The surface this binder covers has three parts: the face of a beta sheet, a neighbouring helix rich in aromatic residues, and the tail that follows the helix. It belongs to a bacterial BolA family transcriptional regulator, and the binder is a nanobody, numbered sequentially along its chain. All structures here are computed, and whether a mutation helps or hurts binding is a prediction that no experiment has checked.

Target: MTFGEIRERIERELGEGTKAHIEGMPGVTADHVQGLIVSPQFEGKTMIACHRMVMQLFNTEIASNELHAFTFKTFTPEQYEQQFQQISVPGKG

Starting nanobody: EVQLQASGGGLVQAGGSLRLSCAASGRTISDYNMAWFRQAPGKEREFVTAIELLLGSTSYTDSVKGRFTISRDNAKNTVYLEMNSLKPEDTAVYYCATGRKINLFGNFWSLPLQYWGQGTQVTVSS

Computed backbone of the complex, before any changes:
Amino acid sequence: MTFGEIRERIERELGEGTKAHIEGMPGVTADHVQGLIVSPQFEGKTMIACHRMVMQLFNTEIASNELHAFTFKTFTPEQYEQQFQQISVPGKG
Amino acid sequence: EVQLQASGGGLVQAGGSLRLSCAASGRTISDYNMAWFRQAPGKEREFVTAIELLLGSTSYTDSVKGRFTISRDNAKNTVYLEMNSLKPEDTAVYYCATGRKINLFGNFWSLPLQYWGQGTQVTVSS
Repeated sequence: MTFGEIRERIERELGEGTKAHIEGMPGVTADHVQGLIVSPQFEGKTMIACHRMVMQLFNTEIASNELHAFTFKTFTPEQYEQQFQQISVPGKG
Repeated sequence: EVQLQASGGGLVQAGGSLRLSCAASGRTISDYNMAWFRQAPGKEREFVTAIELLLGSTSYTDSVKGRFTISRDNAKNTVYLEMNSLKPEDTAVYYCATGRKINLFGNFWSLPLQYWGQGTQVTVSS
């Protein structure tokens, strides 16, 4: 699967307001995929439940090893905003 | 490869306004977190503001909150820094920069920032 195909399936299937960013992992082969996924559908869910919600979209590709390595983080929109505001960028005075 | 060019600096009196632009080429800025840094003479480069790629959320260093606004125009592949109520302490060379898209093992920003524009001088007179 291409990165675009993975992103599109996630954004389509997880519901309105879902945004995903999908890319290759630095320093590894192109078949290792990483992602950052933000969705209102994650509200009230455990981290394990959110992970399952995403992985179940790719059951066929995982079974065939077409999606070999996919690592991702999930956030609600509120969690994502809070994390971004707390992260220090280098060179702060 | 992304190439960044900052512009729009100049001389302005305290209380005045300026708008800086950071034009990108080579890659689409919608795929990158973008930041502004500044460096005053004799000081280390410091963070001013950032805008993240996924939701467009912004972050500001405390000394510029309420006075500076970062924005992006994906159609023009450009990031802006609107600076209002300028103070002499804002005098610096301003740089736009970007880094890696994600870091899944620690935080949203993967450091160090890899792509830097040429700076643009902002001078605020009393």

At the outset, the nanobody's CDR2 loop lies against target Lys19, Tyr80 and Phe84, while CDR3 spans the sheet and helix. Framework residues Phe37 and Phe47 meet the tail. Each variant is made from, and compared with, the best design so far, called the template.

Ser59His is about as likely to bind as the starting template, by the model. In CDR2, serine rests against target Phe84, and histidine keeps that contact while also reaching Gln85. The added reach brings no evident benefit, so serine stays.

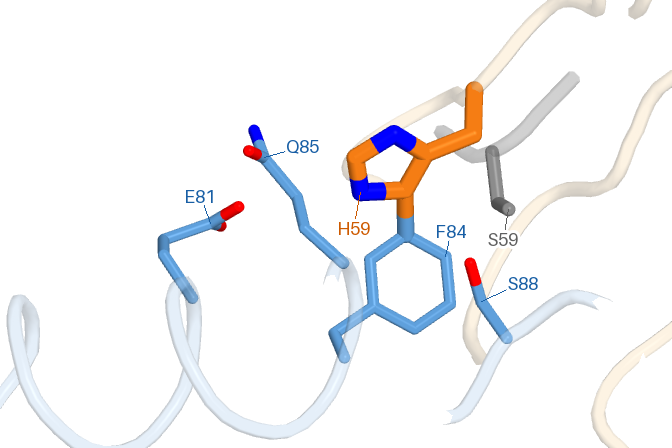
Ser59His near target Phe84 and Gln85, with the old side chain gray, the new one orange and target residues blue. Only one of the repeated predictions is pictured each time, with dashes for its possible hydrogen bonds; some don't hold up in repeat predictions, and the text doesn't count them.

Ile102Leu also performs on a par with the template in silico and is not kept. This CDR3 isoleucine touches target His21, Glu23, Gln34, Gly35 and Leu36, whereas leucine retains only His21. A residue can evidently have many neighbours without contributing much through them.

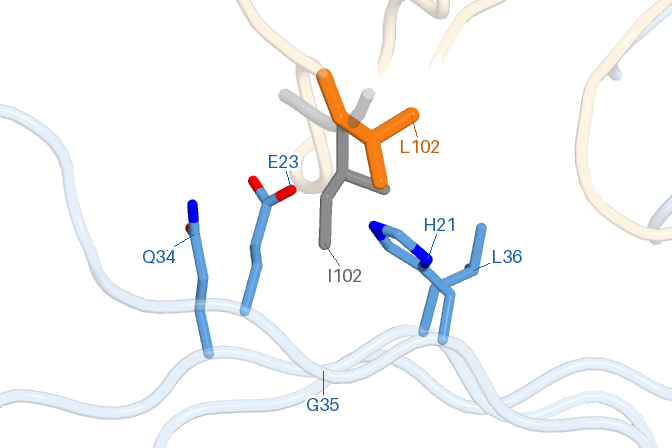
Ile102Leu beside target His21, Glu23, Gln34, Gly35 and Leu36.

Glu52Met/Ser59Leu is expected to be a weaker binder. In the template, Glu52 hydrogen-bonds to target Tyr80 and lies against Tyr80 and Phe84, while Ser59 touches Phe84. The variant cannot be placed reliably on the target. Losing the carboxylate is a plausible cause, but the two mutations are not separated here.

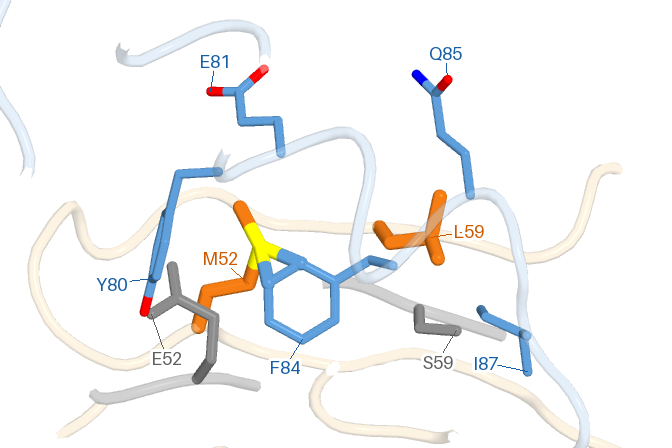
Glu52Met/Ser59Leu with target Tyr80, Glu81, Phe84, Gln85 and Ile87.

Phe108Arg outperforms the template in silico and replaces it. The CDR3 phenylalanine sat among target Leu36, Phe75, Tyr80, Gln83, Phe84 and Ile87, yet arginine only grazes Ser88. The nanobody shifts, and its Trp109 takes over the contacts with Phe75, Tyr80 and Gln83, while Lys101 loses target Glu23 and Leu104 loses Gln34 and Lys73. A likely reading is that tryptophan suits this largely hydrophobic patch better, and a charged neighbour that prefers solvent leaves it room.

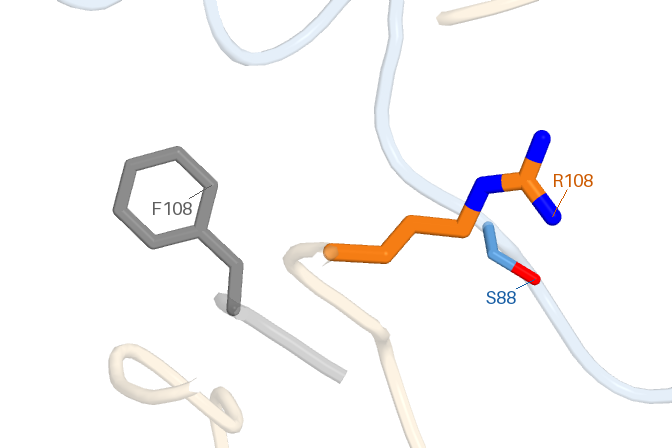
Phe108Arg near target Ser88, with the old binder laid onto the new pose.

With Glu52Leu, the nanobody is far less likely to bind, by the model, and no dependable arrangement of the complex emerges. Leucine could offer a greasy surface to target Tyr80 and Phe84, but it cannot accept a hydrogen bond from the tyrosine hydroxyl. This single mutation suggests that the polar tip of Glu52 matters.

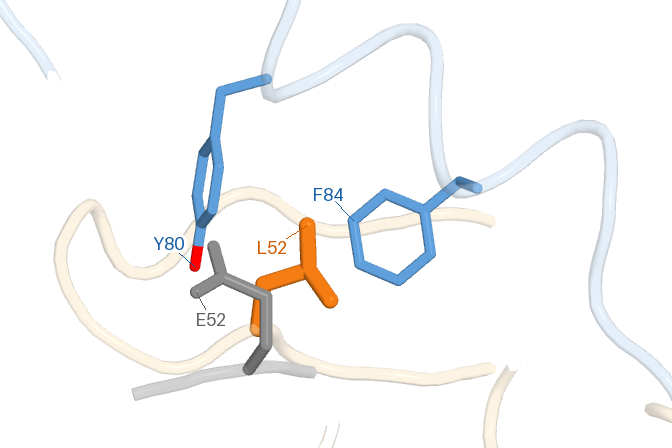
Glu52Leu beside target Tyr80 and Phe84.

Leu54Tyr underperforms in silico by a wide margin. The CDR2 leucine nestles among target Lys19, Ala20, His21, Leu36 and Tyr80, where sheet meets helix. With tyrosine, the nanobody's placement becomes uncertain. A longer side chain ending in a hydroxyl may be hard to accommodate in this pocket.

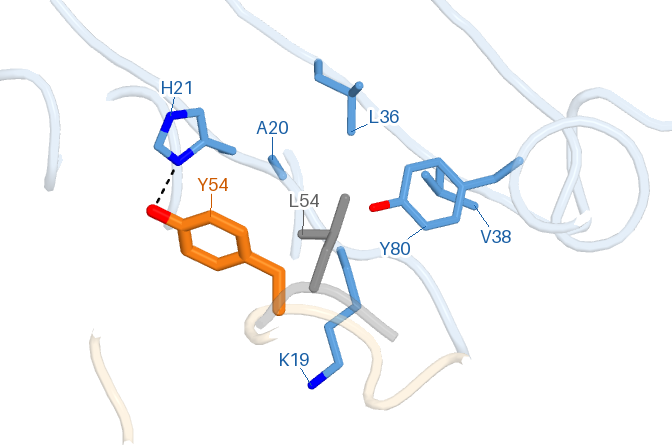
Leu54Tyr among target Lys19, Ala20, His21, Leu36, Val38 and Tyr80.

Leu55Phe/Phe105Asn is expected to bind more weakly than the template. Phenylalanine at 55 keeps leucine's contacts with target Lys19, Val38 and Tyr80 but loses Pro77. In CDR3, Phe105 had rested on target Gln34 and Lys73, and the small, polar asparagine finds no lasting partner. The nanobody also moves, loosening its framework's hold on the tail. Either mutation could be responsible.

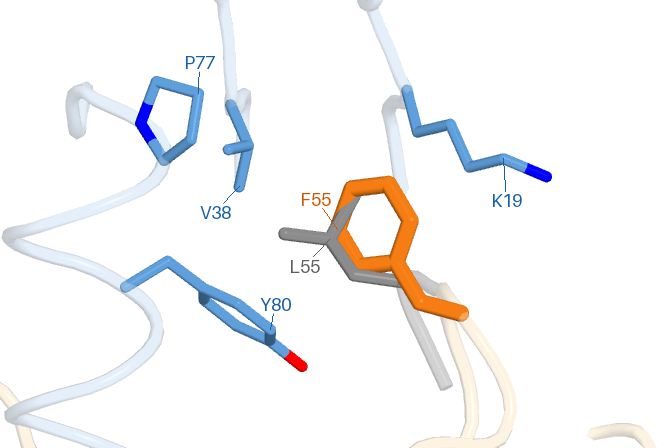
Leu55Phe with target Lys19, Val38, Pro77 and Tyr80.

Ala50Tyr/Ser59Ile leaves predicted binding about level, and the template stands. Alanine in CDR2 only brushed target Val89, whereas tyrosine reaches Phe84, and Ile59 adds Gln85 to the Phe84 contact that serine made. Elsewhere, nanobody Lys101 and Leu104 regain contacts on the sheet, while Phe37 and Ser110 lose contacts on the tail. These gains and losses may cancel.

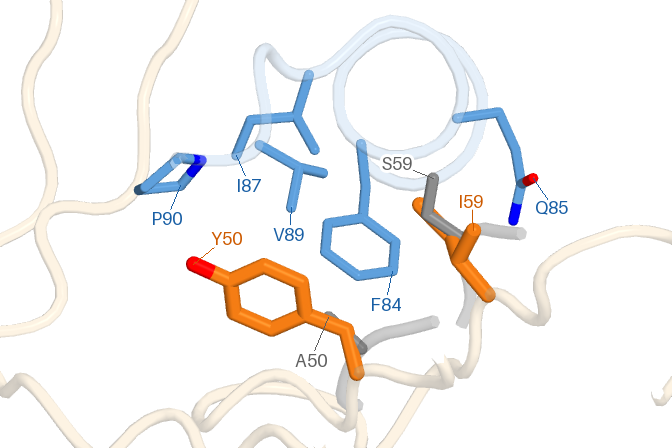
Ala50Tyr/Ser59Ile near target Phe84, Gln85, Ile87, Val89 and Pro90.

By the model, Leu55Val/Ser110Pro is less likely to bind, and its position on the target is unresolved. Valine is shorter than the leucine that spans target Lys19, Val38, Pro77 and Tyr80. Proline replaces a CDR3 serine lying against target Ser88 and restricts the backbone there. Reduced reach and a stiffened loop are both possible explanations.

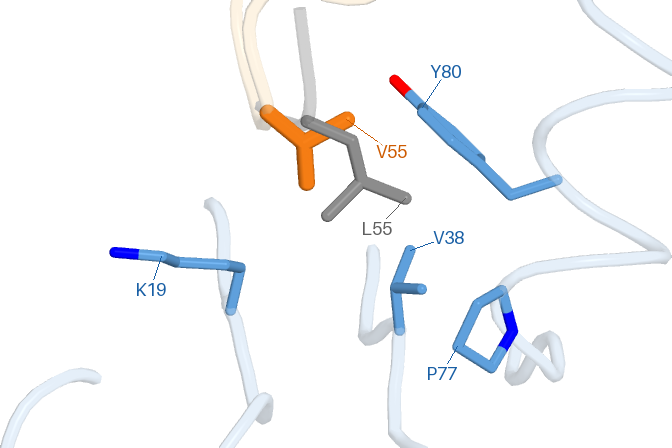
Leu55Val beside target Lys19, Val38, Pro77 and Tyr80.

Leu54Pro is expected to be a much weaker binder, with no trustworthy model of the complex. Proline is nonpolar, but its ring folds back onto the backbone, so it probably cannot fill the space leucine occupies between target His21, Leu36 and Tyr80. It may also distort CDR2.

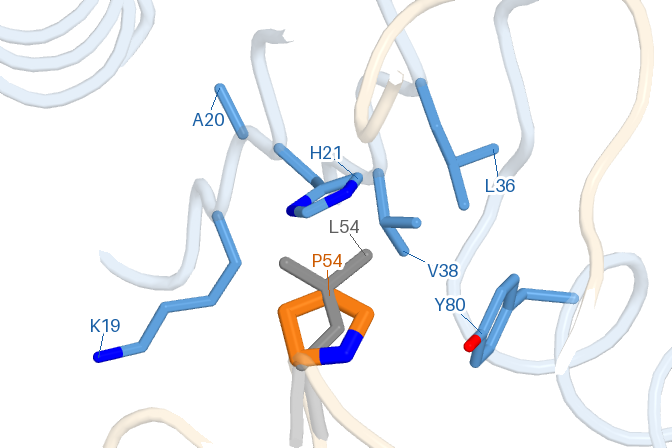
Leu54Pro laid onto the earlier design's pose, with target Lys19, Ala20, His21, Leu36, Val38 and Tyr80.

Leu54Tyr/Leu111Met underperforms the template in silico. Tyr54 touches only target His21, giving up leucine's contacts with Lys19, Ala20, Leu36 and Tyr80. In CDR3, Met111 preserves what leucine did, lying against target Phe84, Ile87 and Val89 and pairing its backbone with that of Ser88. Since Leu54Tyr also fares poorly alone, it is the likelier cause.

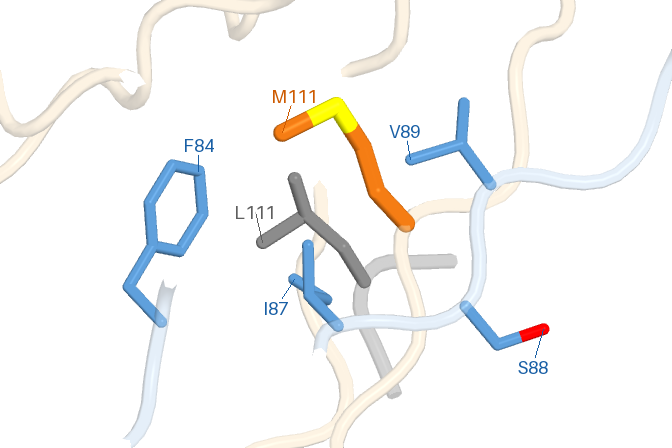
Leu111Met with target Phe84, Ile87, Ser88 and Val89.

Thr58Tyr makes binding less likely, by the model. This CDR2 threonine hydrogen-bonds through its backbone to target Gln85, whereas tyrosine has no persistent contact. The nanobody shifts, and its Phe37 trades target Val89, Pro90 and Gly91 for Ile87. A side chain can apparently affect a backbone bond, perhaps by changing how the loop sits.

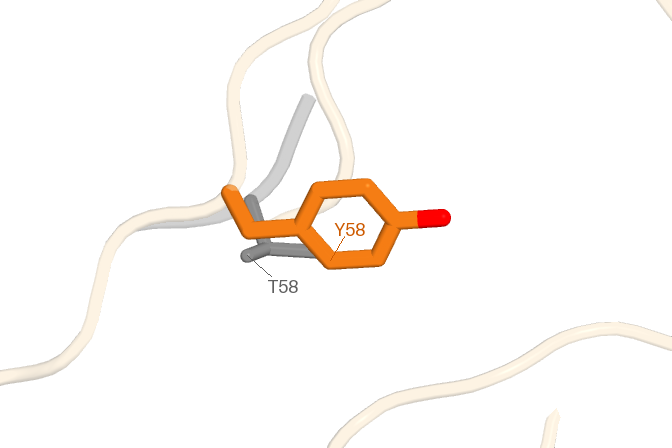
Thr58Tyr with the old binder laid onto the new pose and no target residue close enough to be drawn.

Leu54Ile is expected to bind about as well as the template and is not carried forward. Isoleucine keeps target His21, Leu36 and Tyr80, exchanging Lys19 and Ala20 for Val38, while nanobody Leu111 slips off Val89. The pocket seems to tolerate a differently branched hydrocarbon of the same size.

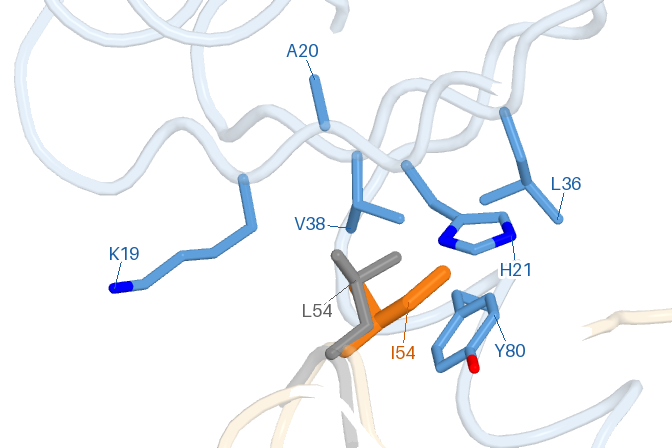
Leu54Ile among target Lys19, Ala20, His21, Leu36, Val38 and Tyr80.

For Glu52Asp/Ser110Ala, the prediction is a weaker binder. Aspartate retains the hydrogen bond to target Tyr80 and the contacts with Tyr80 and Phe84. Alanine only skims target Ile87 and Ser88, where serine rested against Ser88, and nanobody Leu104 moves from Leu36 to Gln34. These modest changes do not clearly explain the loss, but keeping the Tyr80 bond is evidently not enough.

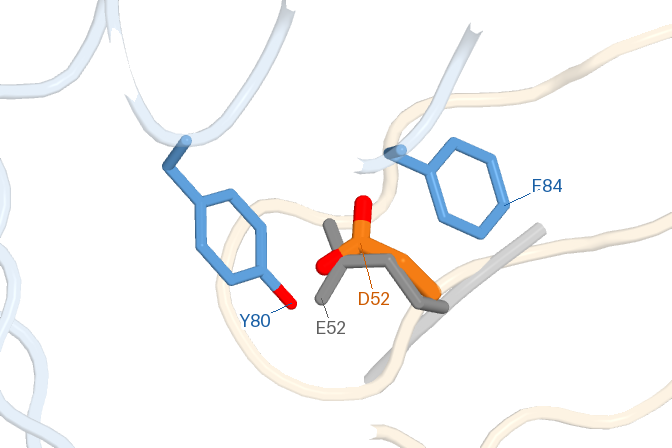
Glu52Asp beside target Tyr80 and Phe84.

Ser59Tyr underperforms in silico. The large ring touches target Phe84, as serine does, and finds no new partner. Meanwhile, nanobody Phe37 loses target Pro90 and Gly91, and Phe47 loses Val89. Because histidine was tolerated here in the starting design, size alone is an incomplete explanation, but tyrosine may disturb how the tail meets the framework.

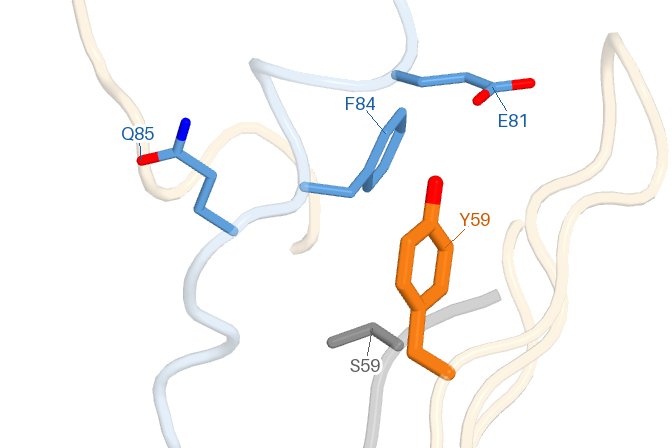
Ser59Tyr near target Glu81, Phe84 and Gln85.

Leu54Phe/Leu104Phe is far more likely to bind, by the model, and becomes the template. Phe54 keeps leucine's contacts with target Lys19, Ala20, His21, Leu36 and Tyr80. In CDR3, Leu104 touched only Leu36, while Phe104 also reaches His21 and Tyr80, so both rings converge on the same patch. Nanobody Phe105 gains target His21 and Glu23, and Ser59 hydrogen-bonds to the backbone of Gln85, although Ser57 loses its bond to Glu81.

The paired rings plausibly fill the junction of sheet and helix more completely, though neither mutation is tested alone. The contrast with Tyr54 hints that its hydroxyl was the difficulty, with the caveat that tyrosine was never paired with Phe104.

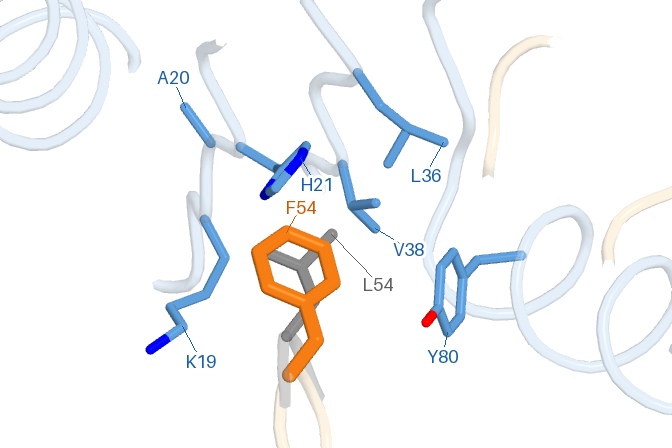
Leu54Phe among target Lys19, Ala20, His21, Leu36, Val38 and Tyr80.

Ser59Thr/Arg108Leu is expected to be a far weaker binder than this template. Threonine keeps target Phe84 and gains Ile87, but loses serine's contact and hydrogen bond with Gln85. Arg108 had been hydrogen-bonding to the backbone of target Gln86 and lying against Ser88, whereas leucine turns toward Leu36 and Tyr80. Nanobody Phe104 loses Tyr80, which suggests competition for that surface, though both mutations may contribute.

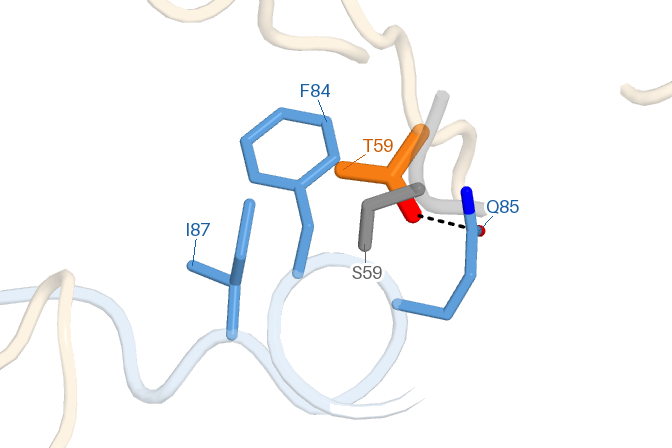
Ser59Thr with target Phe84, Gln85 and Ile87.

Phe54Leu/Arg108Leu falls far short of the template in silico. Leu54 keeps phenylalanine's partners and adds target Val38. Leu108 gives up arginine's contacts with Gln86 and Ser88 to settle among target Leu36, Phe75, Tyr80 and Gln83, and the nanobody shifts. This is much the site that Phe108 once held, so a hydrophobic residue at 108 may intrude on Trp109. The loss of the ring at 54 could matter as well.

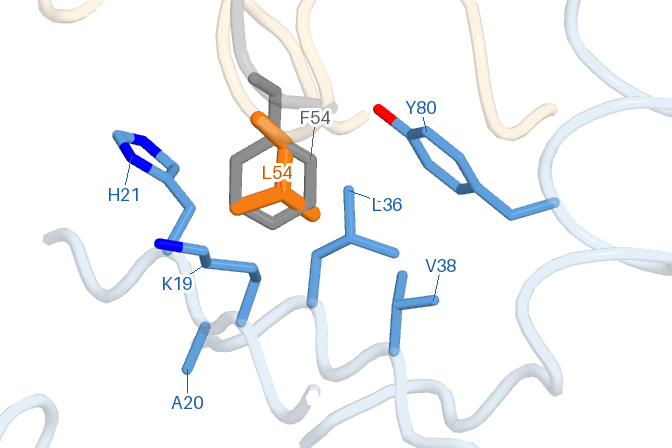
Phe54Leu among target Lys19, Ala20, His21, Leu36, Val38 and Tyr80.

Ser59Phe/Ile102Leu is much less likely to bind, by the model. Phenylalanine still touches target Phe84 and Gln85 but has no hydroxyl to bond with the Gln85 backbone. Leucine sits more firmly against target Phe84 and Ile87 than isoleucine did, while nanobody Leu113 and Trp116 lose Val89 and Gly91 on the tail. Ile102Leu was neutral earlier, which points toward position 59, although that comparison involved a different pose.

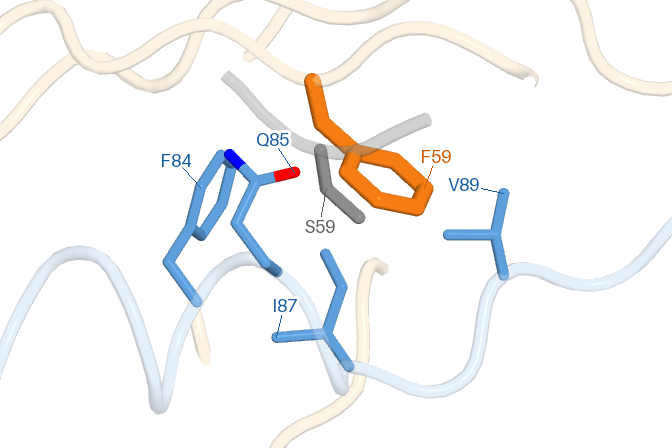
Ser59Phe near target Phe84, Gln85, Ile87 and Val89.

The best design overall carries Leu54Phe/Leu104Phe/Phe108Arg. It is expected to be a much stronger binder than the starting nanobody, and its modelled interface is moderately confident.

Final nanobody: EVQLQASGGGLVQAGGSLRLSCAASGRTISDYNMAWFRQAPGKEREFVTAIELFLGSTSYTDSVKGRFTISRDNAKNTVYLEMNSLKPEDTAVYYCATGRKINFFGNRWSLPLQYWGQGTQVTVSS

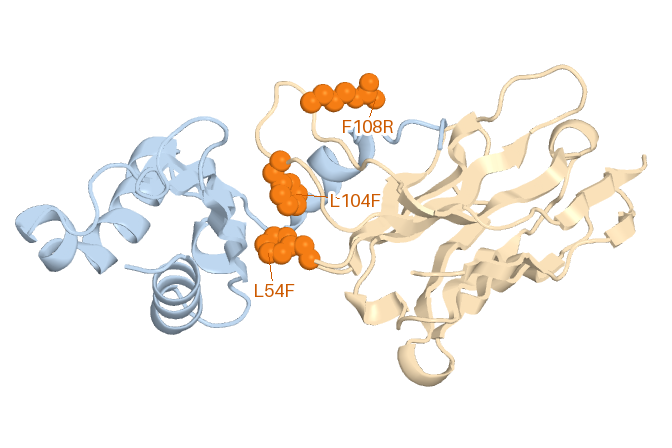
The final complex, with the target pale blue, the binder pale orange and the side chains that differ from the start as orange spheres.

The predictions favor a binder that covers the junction of sheet and helix with well-fitted hydrophobic side chains. Phenylalanines at nanobody positions 54 and 104 work well as a pair against target His21, Leu36 and Tyr80, with Leu55 and Phe105 lining the edges. Trp109 covers target Leu36, Phe75, Tyr80, Gln83 and Phe84, and the best results come with arginine beside it at 108, directed toward Gln86 and Ser88.

Around this core, the predictions favor keeping the polar contacts: glutamate at 52 for target Tyr80, and threonine at 58 and serine at 59 for Gln85. They also favor leaving the hold on the tail intact. There, nanobody Trp109 and Leu111 pair their backbones with target Ser88, while Phe37, Phe47, Leu113 and Trp116 meet the stretch from Val89 to Gly93.

The choices to avoid are a hydrophobic replacement for Glu52, tyrosine or proline at 54, tyrosine at 58 or 59, and probably a hydrophobic residue at 108. Added bulk is favored only where it fits without pushing neighbouring residues off the target.